# A minibinder against a TetR/AcrR family regulator

The target is a TetR/AcrR family transcriptional regulator from Clostridiaceae, possibly a single domain of it.

Target sequence: MPPAAKINRDMVVHAGFELIREQGIDCVSARSLADKLNCSVKPLFRLYENMDACKADIMTEVYNFYNNFMEKRIKLDDQLLTISLAYTELAQTEHNLFQAMFVSNLNTSWSVADVLEAEWNQGVIEQTMIRYNISRTCAKKLFRDTWLYTHGVATQIYGNAIVLSSEEITDLITHAIKCFMKGE

Starting design: DFEKLFKLFFFFFLFFLLLLNLAAIVKESDSSSSSSSSAGGYSVESLKKRAEKTYDKMSDFLKELEESGEPEHLKRIARNRFRKYDRLYRKLIR

Folding the sequences together gives this model.
């Protein structure tokens, strides 16, 4: 690696990612990053025009982590269930990353409506049709209802309103899917 | 800003799910003498065509991103994710 300034963008992004995981996105500032890097704020503003640009780089790492987290857990034979379980596991085990992605006002534009409308979900819908032997219309409803239920469970876990084991979470979501199926 | 990032990573995630679905159908066709599933008219060929279209969109997007003024960190992450999906995709369309 060629020599560079002592503080570089990769170091800032790593420090910012760890700061979010440890203390939450609201703790990210020029001062807190500088403190974590043991430097003044000056190198940060040499690298970034402003803190919004810096936070965008940090959030890119957060979204990349999320995709890796989900991809590691989603299974070939039941995408609906394993997506739901992975989402709730994120809320349970990565409290501050879940907040940064799904609770803060930074994510308001990716609403549940955007998820439900997306042609991009055709794969999950089709797998659900096959897995549960149901029509496309029923699979869309099942996806919607399971997502809304799962998001509700995840936010309760995130908010420390309930404490559940992984087994209890699996039972809750599996039971909900069965119930939504019977209503069809 | 963050809306754009969310949409990009959501697109990556959806392509991954599409590849999983293709993998499942390819696996079932290997264990069966039938060349296609009769359920709903969905076939390996139909799913391959959709995967090819999505792959082309992703490839075009990556080219545009590389030529843009977007941050190098974003370009590096997108490049790495595309390489991962390219490897999976190529194994499945053989």
């Amino acid at each position: 690696m060629p020599p560079a300034a002592k503080i570089n963008r990769d170091m800032v992004v790593h420090a910012g990612f760890e700061l979010i995981r440890e203390q939450g996105i609201d703790c990210v500032s020029a001062r807190s990053l500088a403190d974590k890097l043991n430097c003044s704020v000056k190198p940060l503003f040499r690298l970034y025009e402003n803190m919004d640009a810096c936070k965008a780089d940090i959030m890119t790492e957060v979204y990349n982590f999320y995709n890796n987290f989900m991809e590691k857990r989603i299974k070939l034979d039941d995408q609906l269930l394993t997506i739901s379980l992975a989402y709730t596991e994120l809320a349970q085990t990565e409290h501050n990353l879940f907040q940064a992605m799904f609770v803060s006002n930074l994510n308001t534009s990716w609403s549940v409506a955007d998820v439900l409308e997306a042609e991009w979900n055709q794969g999950v819908i089709e797998q659900t049709m096959i897995r549960y032997n149901i029509s496309r219309t029923c699979a869309k409803k099942l996806f919607r209802d399971t997502w809304l239920y799962t998001h509700g469970v995840a936010t309760q876990i995130y908010g420390n309103a309930i404490v559940l084991s992984s087994e209890e979470i699996t039972d809750l979501i599996t039971h909900a899917i069965k119930c939504f199926m019977k209503g069809e | 800003d963050f809306e754009k990032l969310f949409k990009l990573f959501f697109f990556f995630f959806l392509f991954f799910l599409l590849l999983l679905n293709l993998a499942a159908i390819v696996k079932e066709s290997d264990s069966s003498s039938s060349s296609s599933s009769s359920a709903g008219g969905y076939s390996v060929e139909s799913l391959k065509k959709r995967a090819e279209k999505t792959y082309d969109k992703m490839s075009d997007f990556l080219k545009e991103l590389e030529e843009s003024g977007e941050p190098e960190h974003l370009k590096r992450i997108a490049r790495n994710r595309f390489r991962k999906y390219d490897r999976l995709y190529r194994k499945l369309i053989r």

Every structure and outcome here comes from prediction, and none has been measured.

The 94-residue binder lays its phenylalanine- and leucine-rich helix 1 along the target, running from the target's A56 and Y63 to its I74, L76 and W120. Helix 3 lies alongside and makes largely polar contacts with target D10, E61, N64, N68 and E71, while helix 2 reaches target E126. Each variant makes replacements in the binder and is compared with the current lead, initially this design.

## Along helix 1

Problem: What do L20R and G40N do to the starting design?

Solution: They bring a large predicted loss. Binder L20 rests against target L76, whereas G40, in helix 2, has no stable contact. Arginine puts a charge at a greasy spot, but the variant cannot be placed reliably, so the cause stays open.

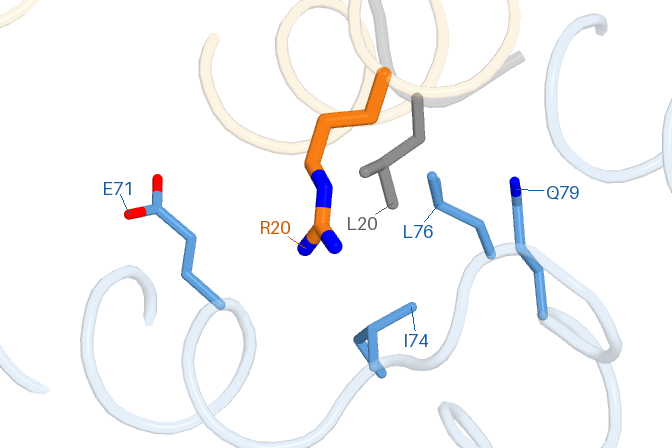
L20R near target I74 and L76, with the old side chain gray, the new one orange and target residues blue. These views use one predicted model apiece and draw its polar contacts as dashes; the text counts only contacts that most of the models share.

Problem: How does F9Y fare together with R76E?

Solution: The pair is predicted to be severely damaging, and no dependable binding mode emerges. Binder F9 nestles among target T60, Y63, N64 and N67, where an added hydroxyl may not fit. Binder R76 forms a salt bridge with target D10, which glutamate would turn into repulsion. Either could be responsible.

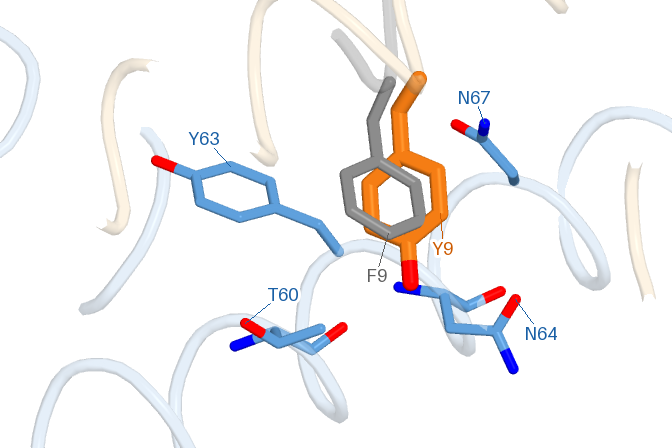
F9Y, overlaid on the earlier pose, with target T60, Y63, N64 and N67.

Problem: What follows from F2E and F12Y?

Solution: This variant underperforms badly in silico, and its placement is uncertain. Binder F2 covers target K55, A56 and M59, while F12 only grazes target N67. Trading a ring for a carboxylate over a mostly nonpolar patch is a plausible cause, though F12Y may contribute.

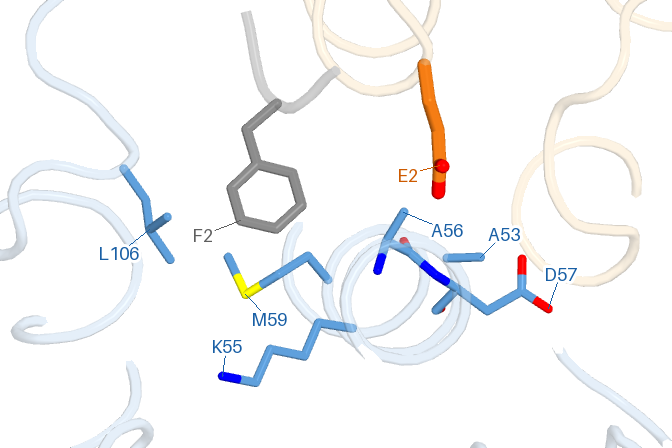
F2E, overlaid on the earlier pose, near target K55, A56 and M59.

## The N-terminus and the patch around target D57

Problem: What is the effect of E3K, F6R and H73G?

Solution: A large loss is predicted. Binder position 3 stays peripheral, and R6 keeps the phenylalanine's contacts with target Y63 and W110, adding L106. In helix 3, however, H73 sits against target V13, D57 and T60 and hydrogen-bonds to E61. Glycine offers only a backbone hydrogen bond to D57, making it the likeliest culprit.

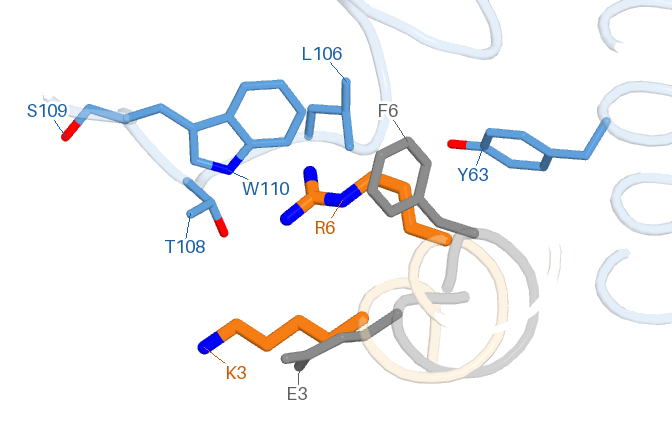
F6R and E3K near target Y63, T108, S109 and W110.

Problem: And if F6R is paired with F2Y?

Solution: The combination is predicted to be advantageous and becomes the current lead. Binder Y2 keeps a ring against target A56 and M59, though it leaves K55. R6 retains target Y63 but not W110. These contacts do not explain the gain; perhaps more polar side chains suit this end of the helix.

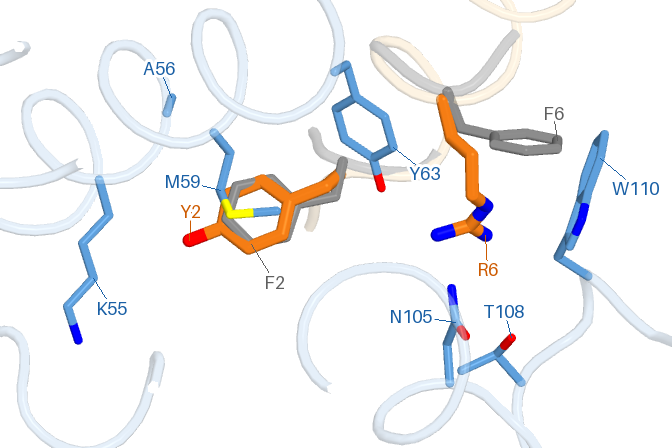
F2Y and F6R near target A56, M59, Y63 and W110.

Problem: With Y2 and R6 in place, what do E3K, K7E and P71S contribute?

Solution: They give a predicted gain, and all are carried forward. In the binder's loop, P71 only brushes target D57, but serine hydrogen-bonds to it. Binder position 3 gives up a hydrogen bond to target S109, and position 7 makes no lasting contact either way. The serine's bond may help, though it is not tested alone.

In this lead, binder L14 gains target E119, and R6 lies against target Y63, S109 and W110, hydrogen-bonding to the backbone of N107 and S109.

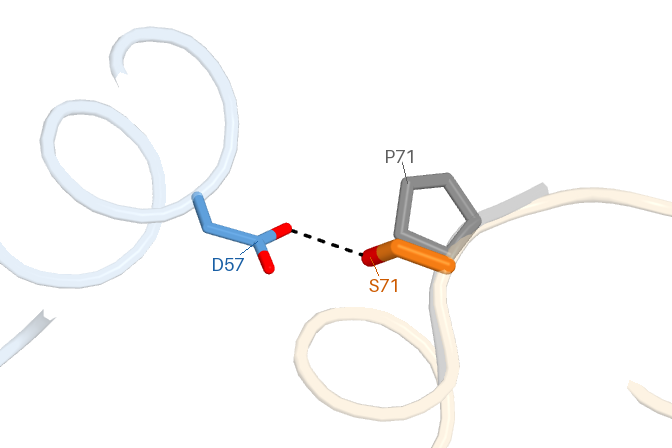
P71S beside target D57.

Problem: How does the current lead respond to L5M, H73G and I93M?

Solution: The variant falls far behind in silico and has no trustworthy pose. Binder L5 leans on target Y63, and I93 is away from the interface. Both stay hydrophobic as methionine, so suspicion again falls on removing the H73 ring and its hydrogen bond to target E61.

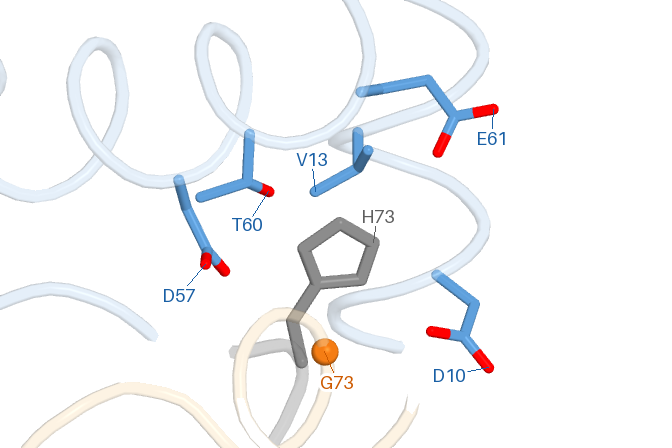
H73G with target V13, D57, T60 and E61.

## The far end of helix 1 and its neighbours

Problem: What happens when L20R, G40N and H73G are combined?

Solution: Together they are predicted to be highly damaging. Binder L20 lies against target I74; arginine instead hydrogen-bonds to that residue's backbone and meets L76. Binder N40 only skims the target, and G73 keeps just a faint contact with target D57. Binder N21 also loses its hydrogen bond to the target's G123 backbone, so both ends of the interface are disturbed.

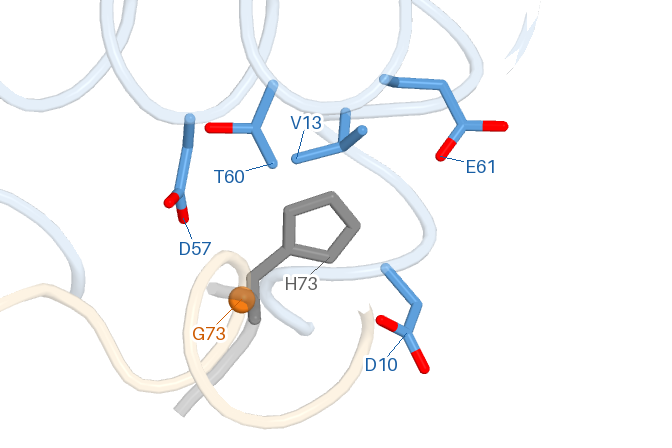
H73G near target D10, V13, D57, T60 and E61.

Problem: What comes of R6S, N21L and R81Q?

Solution: The result is a steep predicted loss, with no convincing placement. Serine probably cannot match binder R6's reach to the target's N107–W110 loop. Leucine cannot make N21's hydrogen bonds to target Q79 and G123. Glutamine lacks the charge for R81's salt bridge with target E71. Their shares cannot be separated.

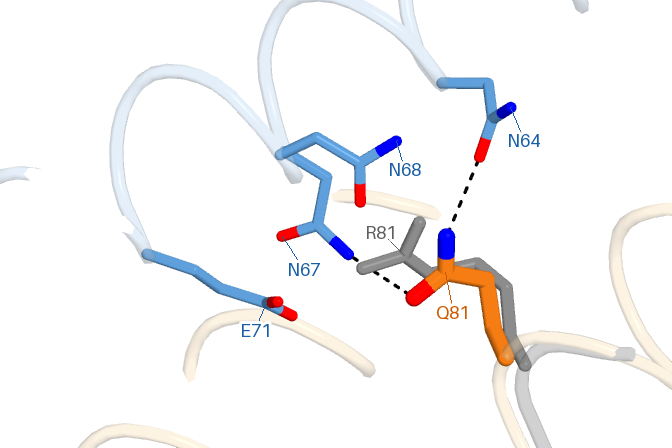
R81Q with target N64, N67, N68 and E71.

Problem: How does L20R do alongside L74F?

Solution: It underperforms in silico. Binder position 74 only grazes target D57 and T60 with either side chain. R20 again bonds to the target's I74 backbone, and binder N21 again loses target G123. That recurrence suggests the long, charged side chain unsettles its neighbour.

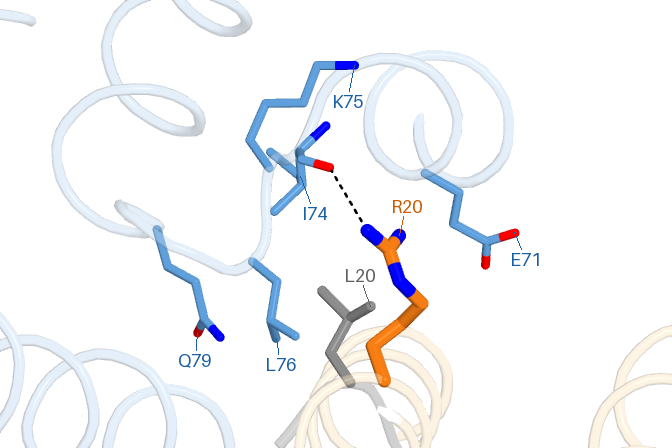
L20R near target I74, L76 and Q79.

## The hydrophobic face

Problem: What do L5I, F16Y and I77V change?

Solution: They are predicted to be tolerated, with about the same standing, and are not adopted. Binder I5 keeps target Y63 and adds A56 and T60. Y16 stays against target E71 and gains a hydrogen bond to its backbone, while V77 still meets target T60 and N64. These conservative replacements seem to preserve the fit.

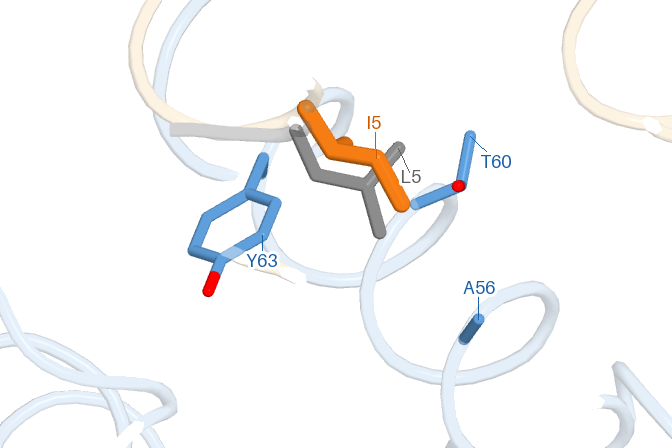
L5I with target A56, T60 and Y63.

Problem: What about F10W with L74K?

Solution: The prediction is a heavy loss. Binder W10 touches target W110 and W120, as phenylalanine does, and K74 settles against target A56, D57 and T60. Yet binder L14, L20 and H73 lose contact with target E119, I74 and T60, respectively. The larger side chains may pry their neighbours away.

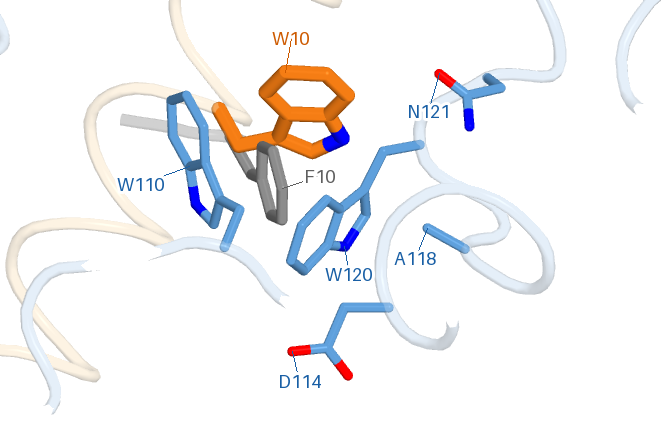
F10W near target W110 and W120.

Problem: Where do F12L and N21L leave the design?

Solution: They are predicted to be damaging. Binder position 12 remains marginal, just brushing target N67. L21 rests on target Q127 but gives up the hydrogen bonds to target Q79 and the G123 backbone. This spot appears to favor a polar amide over a similarly sized hydrocarbon.

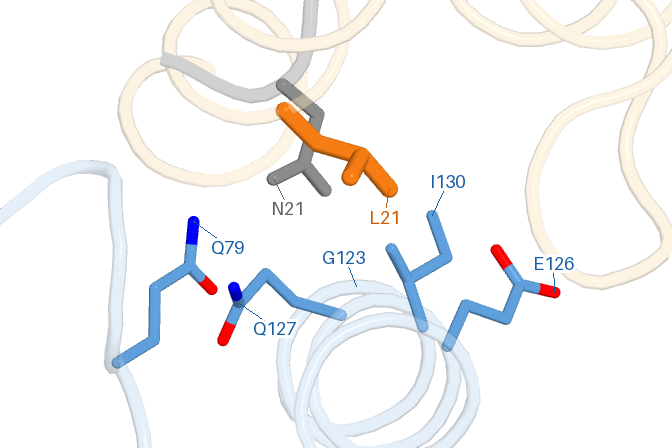
N21L with target Q79, G123 and Q127.

Problem: How do F10G, L14F and H73G perform?

Solution: They underperform by a wide margin in silico. Binder G10 loses target W110 and hardly reaches W120, and G73 sheds nearly all the histidine's contacts. F14 keeps target E119 and W120 and adds G123, but binder L17 and L20 leave target I74. Glycines remove contact surface and tend to destabilize helices, which probably outweighs anything F14 adds.

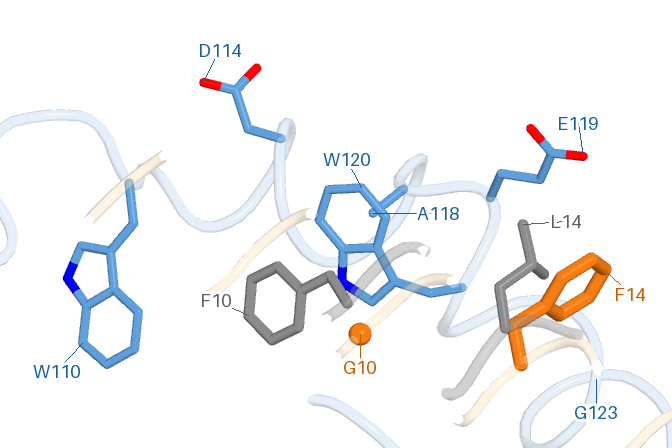
L14F and F10G near target W110, E119, W120 and G123.

Problem: What results from F13Y, N21F and R50I?

Solution: A loss is predicted, and the binder shifts on the target. Binder Y13 keeps target M70 and I74 but trades W120 for Y66, N67 and E71. F21 exchanges hydrogen bonds for contact with target L76, Q127 and I130. In helix 2, I50 still touches target E126 but cannot form a salt bridge. The new packing apparently does not repay the lost polar bonds.

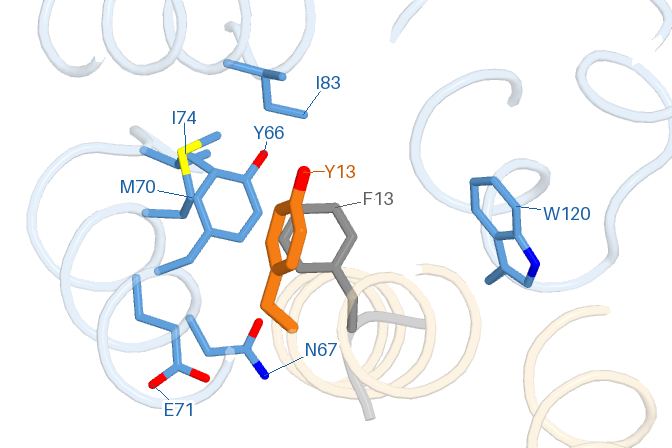
F13Y near target Y66, N67, M70, I74 and W120.

## Around target Y63 and E71

Problem: What is the outcome of L5N, F12Y and Y85E?

Solution: The set is predicted to be very damaging, and the pose moves. Binder N5 loses target Y63, while Y12 remains at the fringe. Binder Y85 lies against target E71 and hydrogen-bonds to it; glutamate puts a like charge there instead. Repulsion and lost hydrophobic contact may both matter.

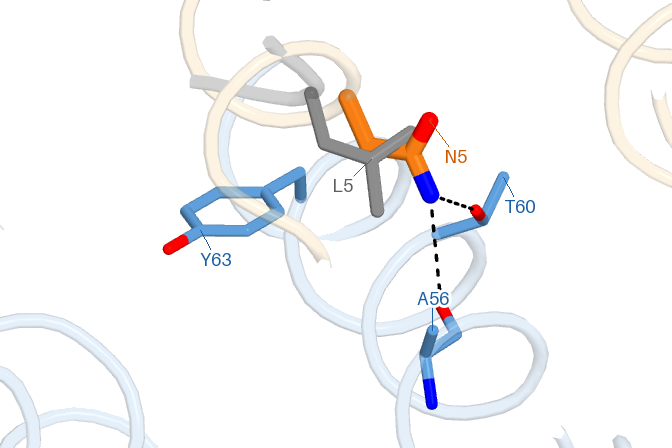
L5N with target A56, T60 and Y63.

Problem: How does R81E fare with K84R?

Solution: It shows a large predicted loss, and no reliable complex is found. Binder R81 hydrogen-bonds to target N64 and N68, and both R81 and K84 form salt bridges with target E71. K84R preserves the positive charge, so the reversal at position 81 is the more likely cause.

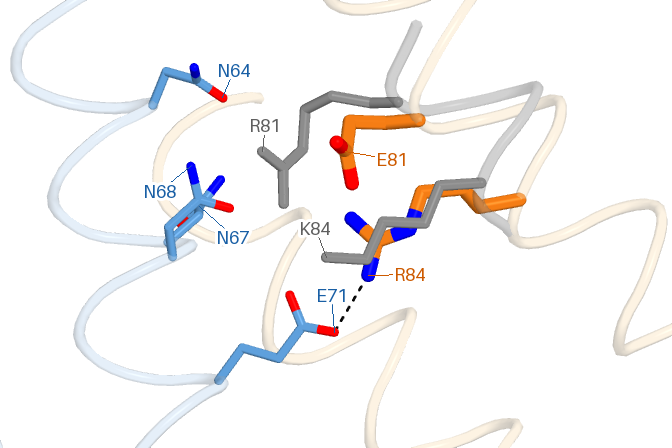
R81E and K84R with target N64, N67, N68 and E71.

## What this target wants

The best design carries F2Y, E3K, F6R, K7E and P71S. It far outperforms the start in silico, and its interface is predicted with confidence.

Final design: DYKKLRELFFFFFLFFLLLLNLAAIVKESDSSSSSSSSAGGYSVESLKKRAEKTYDKMSDFLKELEESGESEHLKRIARNRFRKYDRLYRKLIR

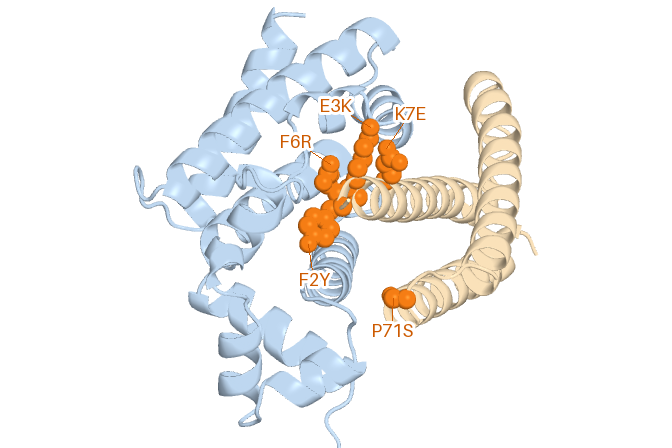
The final complex, with the target pale blue, the binder pale orange and side chains that differ from the start as orange spheres.

The predictions favor a hydrophobic stripe on binder helix 1: F9 against target Y63 and its neighbours, F10 against W110 and W120, and F13, L14, L17 and L20 across target I74 and W120. They also favor a ring at binder position 2, leucine or isoleucine at 5, and arginine at 6, within reach of the target's loop backbone.

Polar anchors flank the stripe. Binder N21 bonds to target Q79 and G123, S71 to target D57, and H73 to target E61. Binder R50 and R76 pair with target E126 and D10, while R81, K84 and Y85 gather around target E71.

The predictions disfavor acidic replacements facing target D10 or E71, glycine at binder position 73, arginine at 20 and hydrophobic residues at 21. At binder position 10, phenylalanine is preferred to glycine or tryptophan. Because every variant combines replacements, each of these preferences remains an inference.